Q: The target is a bacterial response regulator, with this sequence: MHLTIEKENLVVKRGDEVINLTKREYELLLTLMENINVVLARDVLLNKVWGYESEVETNVVDVYIRYLRNKIDRPGEKSYIQTVRGTGYVIRS

The starting binder is a nanobody: QVQLQESGGGLVQAGGSLRLSCAASGNVSSIRLVGWYRQAPGKERELVASILNGPIISYADSVKGRFTISRDNAKNTVYLQMNSLKPEDTAVYYCAAGIRQIPSSETSRPESYDYWGQGTQVTVSS

Predicted starting complex, target first:
Amino acid sequence: MHLTIEKENLVVKRGDEVINLTKREYELLLTLMENINVVLARDVLLNKVWGYESEVETNVVDVYIRYLRNKIDRPGEKSYIQTVRGTGYVIRS
Amino acid sequence: QVQLQESGGGLVQAGGSLRLSCAASGNVSSIRLVGWYRQAPGKERELVASILNGPIISYADSVKGRFTISRDNAKNTVYLQMNSLKPEDTAVYYCAAGIRQIPSSETSRPESYDYWGQGTQVTVSS
Repeated sequence: MHLTIEKENLVVKRGDEVINLTKREYELLLTLMENINVVLARDVLLNKVWGYESEVETNVVDVYIRYLRNKIDRPGEKSYIQTVRGTGYVIRS
Repeated sequence: QVQLQESGGGLVQAGGSLRLSCAASGNVSSIRLVGWYRQAPGKERELVASILNGPIISYADSVKGRFTISRDNAKNTVYLQMNSLKPEDTAVYYCAAGIRQIPSSETSRPESYDYWGQGTQVTVSS
């Protein structure tokens, strides 16, 4: 896997390239990476990443997945983050 | 079921570099976490660096910017590249592996590691 997180510095890298994420984007990516090969439902992701913000709708997860993909994915390659239609999202090893 | 073999230790002058290798065998597909620990005489064992699930890397404050952990999946080997070595880096370095899924906040706990190597000595002379 070419995408890495250095936890102490909150640094995300693709190869040697540093990718700047907002706090929420970082937390979403980290949650997916901590659960490699596990499909996480939208409401699970909402709770894990936005849990104290109960007024936020589950569609915000889809918006932030799009933000992540725009920043981390390589042109012409499959996304690091897979959509499982009707269920949620997963990063597979 | 997992065996770990460290190599690459030795004597080096301060400012020098070493690369440690941790070769894994057995049920290697079960490994989710690899960590490098070190223990100096009279001190507690401490985590130096870890790699979880492939992408999640952590370093002790004392080695940030000097040490790099990396993984070669084809060889089932994890490396610790140690640059700008100091006498205080002198220790026995242990490779450890965990097979359970854990949150990244738990990578420094020895209990997260199920298998341990025998250790390799690193000595940094002043």

Which site matters?

A: Numbering each chain sequentially, it comprises the target's strand L3 to E6, helical residues K7, E8, N9, L30, M33 and E34, and loop residues N35 and I36. All structures and outcomes here are computed, and none is confirmed by experiment.

Q: The starting binder has no reliable placement, so its contacts are unknown. Does S58R, in CDR2, make it bind better?

A: No, it is predicted to bind worse. The long, positive side chain leaves the placement unresolved, so no contact explains why.

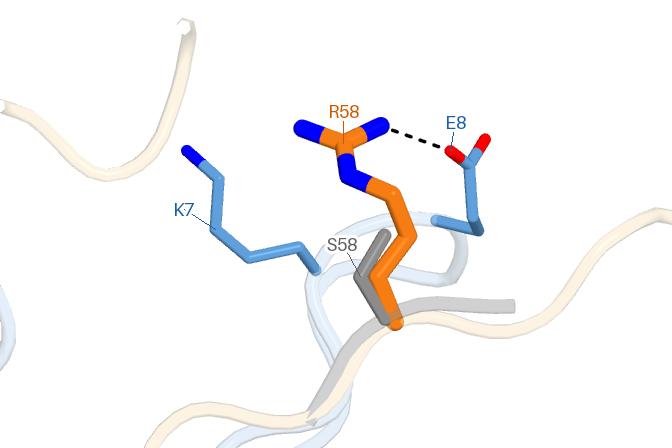
Binder S58R is shown with target K7 and E8, the old side chain gray, the new one orange and target residues blue. The close-ups each come from a single predicted structure, whose polar contacts are dashed; the text counts only contacts that most of the models share.

Q: Is the interaction likely to be reinforced by I56V, also in CDR2?

A: No, likely undermined. Valine is one carbon smaller and may bury less surface, though the docking remains uncertain.

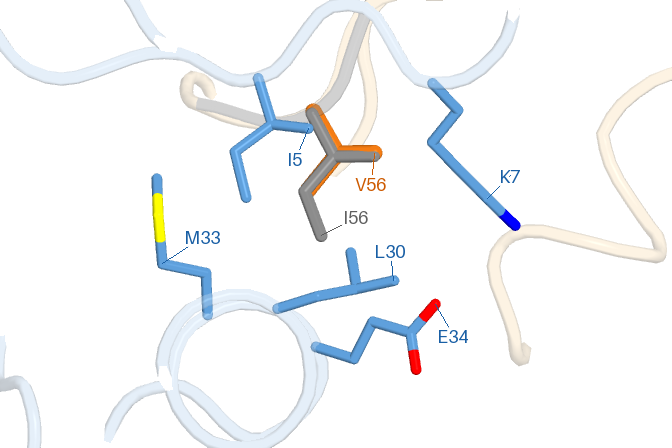
Binder I56V is shown with target I5, K7, L30, M33 and E34.

Q: Does the I56L variant hold on more tightly?

A: Seemingly not; its modelled grip loosens, again without a settled pose. Leucine matches isoleucine in size but branches differently, hinting that shape matters.

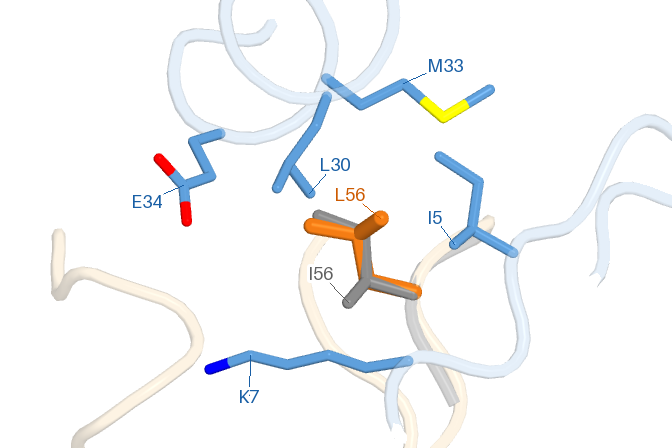
Binder I56L is shown with target I5, K7, L30, M33 and E34.

Q: Does the neighbouring replacement I57T improve binding?

A: No, predicted binding falls. Threonine is smaller and more polar, but no dependable contacts link that to the loss.

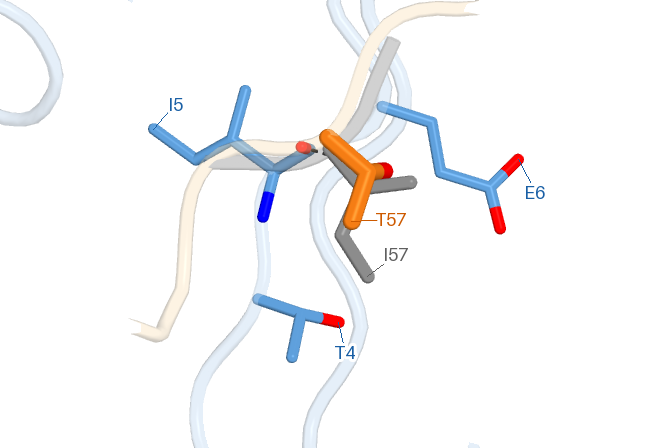
Binder I57T is shown with target T4, I5 and E6.

Q: Is I57W likely to reinforce the interaction?

A: No, it likely undermines it, and the placement stays doubtful. Bulk alone apparently isn't enough here.

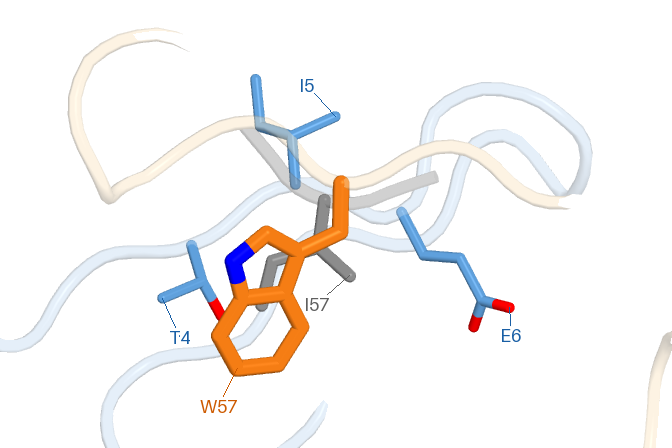
Binder I57W is shown with target T4, I5 and E6.

Q: Does I56R tighten the binder's hold?

A: Seemingly not; the computed hold loosens. Charge may be a poor substitute for a hydrophobic side chain here, but the pose is too uncertain to tell.

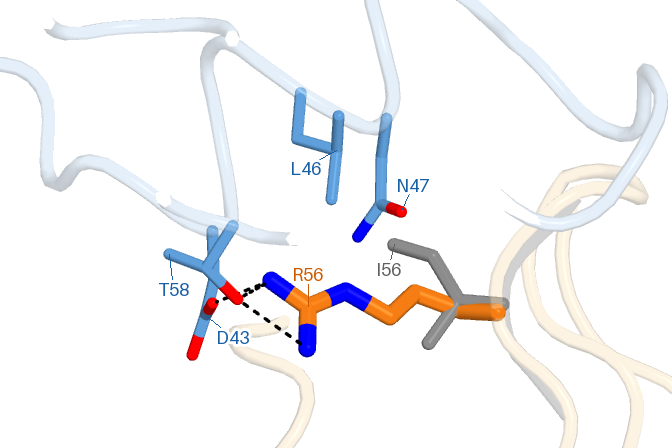
Binder I56R is shown with target D43, L46, N47 and T58, the old binder laid onto the new pose.

Q: Does S58D make it bind better?

A: No, it is expected to bind worse, with no clear docking. Neither charge helps at this position, and the starting design remains the current lead.

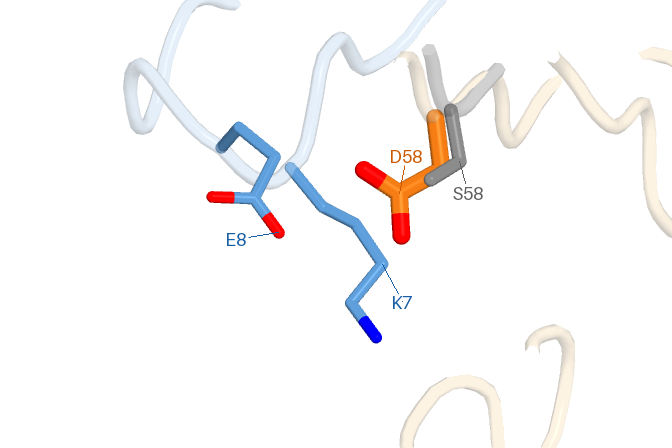
Binder S58D is shown with target K7 and E8.

Q: Is the interaction likely to be reinforced by I57Y/S105D, spanning CDR2 and CDR3?

A: Yes, likely reinforced, and a well-defined pose appears. Binder Y57 rests against target T4 and E6, while its backbone hydrogen-bonds to the backbones of target I5 and K7, as paired strands do. Binder D105 only grazes target K7. The pairing plausibly anchors CDR2, but neither replacement can be credited alone. This becomes the current lead.

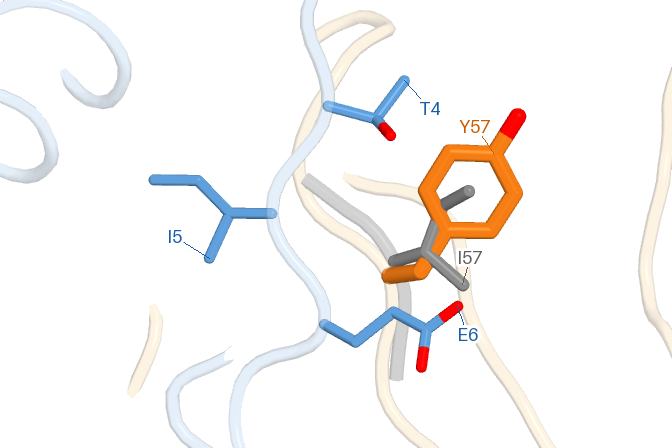
Binder I57Y is shown with target T4, I5 and E6.

Q: Binder I56 now nestles against target K7, L30, M33 and E34, and binder S58 hydrogen-bonds to target E8. Does I56Y/S58K hold on more tightly?

A: Seemingly not; the predicted grip loosens greatly and the defined pose is lost. Tyrosine may crowd the target helix, or lysine may fail to replace serine's short hydrogen bond; their effects can't be separated.

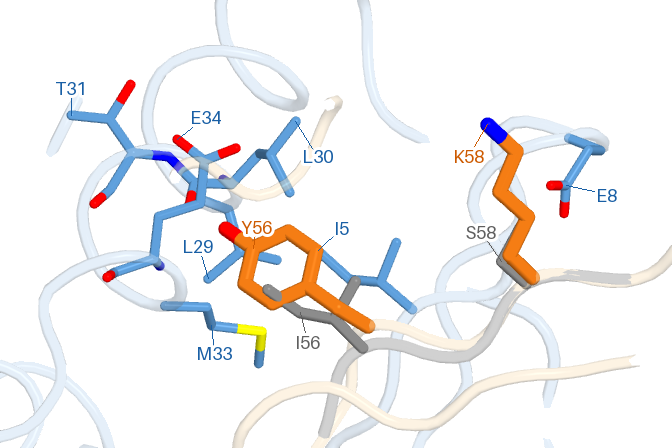
Binder I56Y/S58K, laid onto the earlier pose, is shown with target residues including I5, E8, L30, M33 and E34.

Q: In CDR2, N53 hydrogen-bonds to the backbone of target M33 and E34 and leans on target I36. Does N53Y improve binding?

A: No, predicted binding is worse, and the binder can no longer be placed reliably. A bulky ring probably cannot reproduce the small amide's bonds to the backbone.

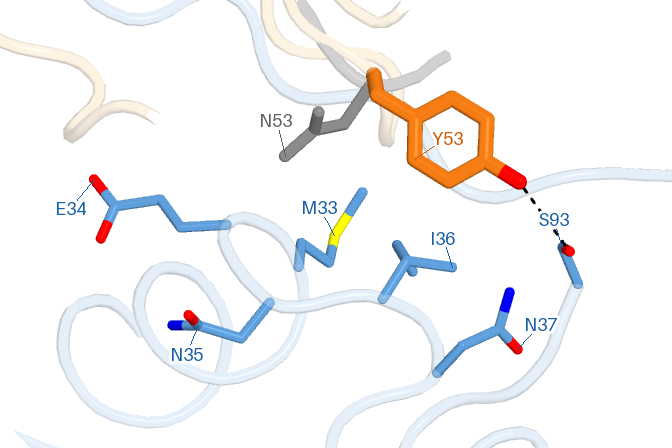
Binder N53Y is shown with target M33 through N37 and S93.

Q: In CDR3, P103 just brushes target E34. Is P103T likely to reinforce the interaction?

A: Yes, it likely does, and it joins the current lead. Binder T103 still only skims target E34, but binder D105 gains a salt bridge to target K7, while binder I56 loses contact with that lysine. Removing proline's rigid ring may let the loop position its aspartate better.

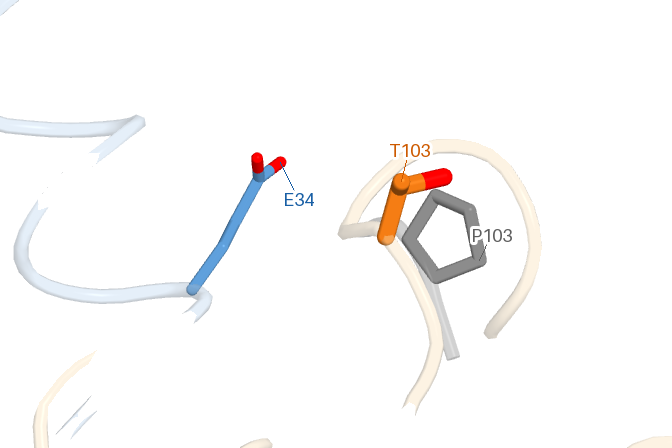
Binder P103T is shown with target E34.

Q: In CDR2, Y59 hydrogen-bonds through its backbone to target E8. Does the Y59V variant hold on more tightly?

A: Seemingly not; its modelled grip loosens sharply. The backbone bond survives, and binder Y57 lies more steadily against target E6, but the binder's framework K64 loses contact with target E8. These small shifts don't readily explain so large a drop.

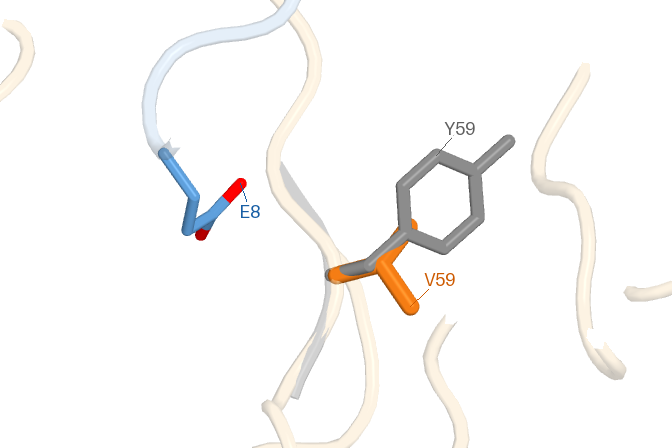
Binder Y59V is shown with target E8.

Q: Also in CDR2, P55 pairs backbone to backbone with target I5 and sits against target M33. Does P55V make it bind better?

A: Yes, predicted binding rises greatly, and the current lead takes it on. Binder V55 keeps the same contacts, so the cause isn't evident from them. Valine favors strand geometry and, unlike proline, has a backbone NH, which may suit pairing with the target's strand.

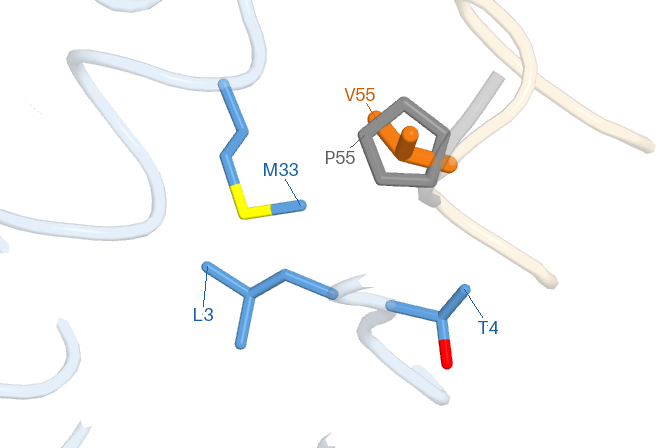
Binder P55V is shown with target L3, T4 and M33.

Q: Binder Y59 retains its backbone bond to target E8, and CDR3's S112 has no lasting target contact. Is Y59V/S112V likely to reinforce the interaction?

A: No, it is likely left about as is, so neither replacement is kept. Binder V59 preserves the bond, V112 finds no steady partner, and binder K64 trades its contact with target E8 for a hydrogen bond to target N9, perhaps an even exchange.

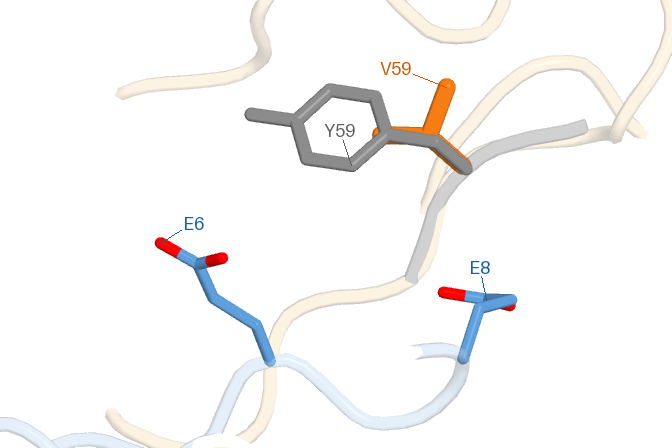
Binder Y59V is shown with target E6 and E8.

Q: Starting from that same backbone contact, does Y59V alone tighten the current lead's hold?

A: Seemingly not; the computed grip stays similar, and Y59 remains. The bond persists, and binder K64 again switches from target E8 to N9, so S112V isn't needed for this tolerance. Since Y59V is costly alongside P55, V55 may steady CDR2 enough to absorb it.

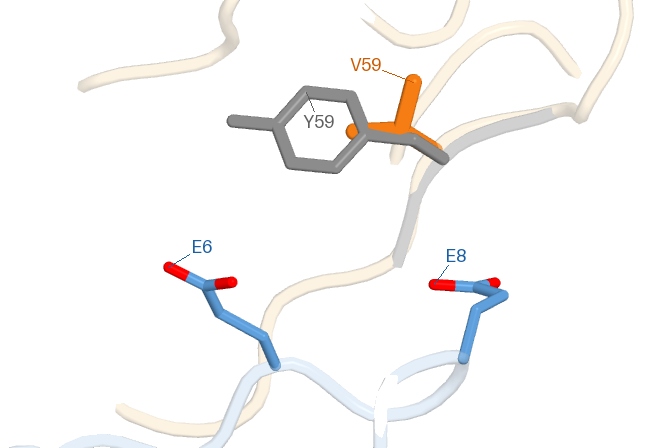
Binder Y59V is shown with target E6 and E8.

Q: Binder N53 still bonds to the backbone of target M33 and E34 and touches I36. Does N53Y improve binding in this background?

A: No, predicted binding is far worse. Binder Y53 lies against target E34 and I36 without those hydrogen bonds. Binder Y59 gains contact with target E6, and binder S104 a backbone bond to target K7, but binder I56 leaves target L30 and binder Q101 loses its bond to target N35. The ring seems to sacrifice polar anchoring and shift its neighbours.

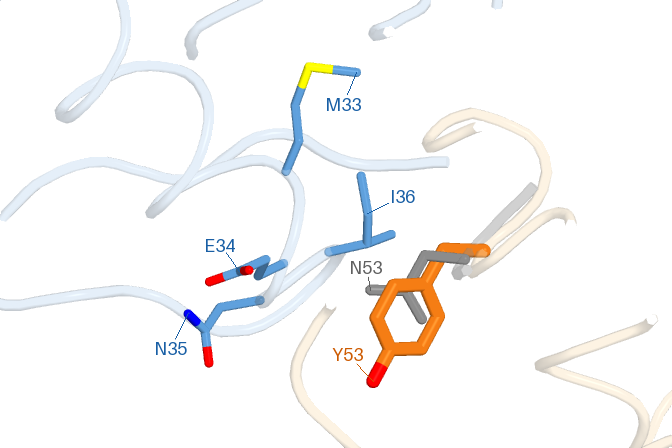
Binder N53Y is shown with target M33, E34, N35 and I36.

Q: Binder T103 makes only glancing contact with target E34. Is the interaction likely to be reinforced by T103Y?

A: No, likely undermined severely, with no trustworthy pose left. A large ring may disturb how CDR3 meets the target.

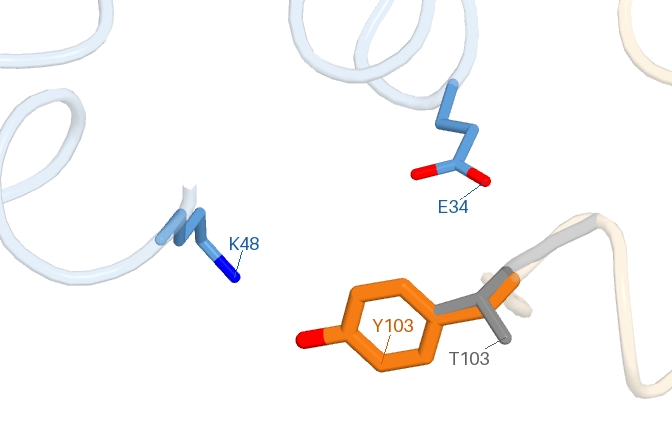
Binder T103Y, laid onto the earlier pose, is shown with target E34 and K48.

Q: Which design comes out best?

A: The P55V/I57Y/P103T/S105D variant, which has a well-defined modelled interface and is predicted to bind far better than the start: QVQLQESGGGLVQAGGSLRLSCAASGNVSSIRLVGWYRQAPGKERELVASILNGVIYSYADSVKGRFTISRDNAKNTVYLQMNSLKPEDTAVYYCAAGIRQITSDETSRPESYDYWGQGTQVTVSS

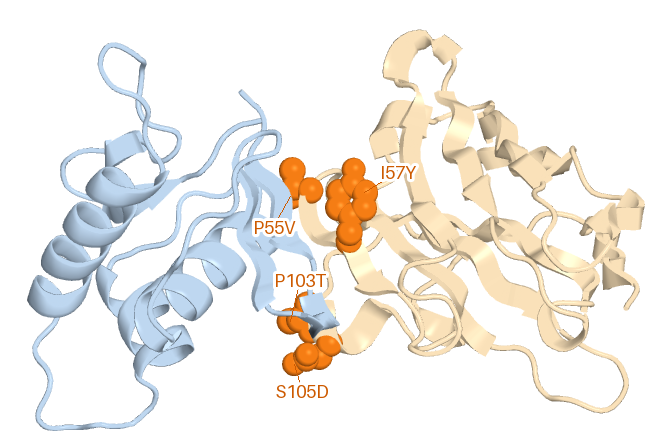
The whole final complex shows the target in pale blue and the binder in pale orange, with changed side chains as orange spheres.

Q: What does this target want from a binder?

A: The predictions favor a CDR2 that pairs with the backbone of target I5 and K7, using valine at binder position 55 and tyrosine at 57, though that tyrosine is introduced only together with D105. Binder I56 supplies branched hydrophobic contact with target L30 and M33. Compact polar residues flank this stretch: binder N53 bonds to the backbone of target M33 and E34, and binder S58 to target E8.

In CDR3, they favor threonine at 103 and an acidic D105 facing target K7, with binder Q101 and S104, neither of them varied, hydrogen-bonding around target E34. They disfavor tyrosine at binder 53 or 103 and the I56Y/S58K pair. In the starting background, they also disfavor valine, leucine or arginine at 56, threonine or tryptophan at 57, and either charge at 58. Binder Y59 is safer kept, since valine is tolerated there only once V55 is present.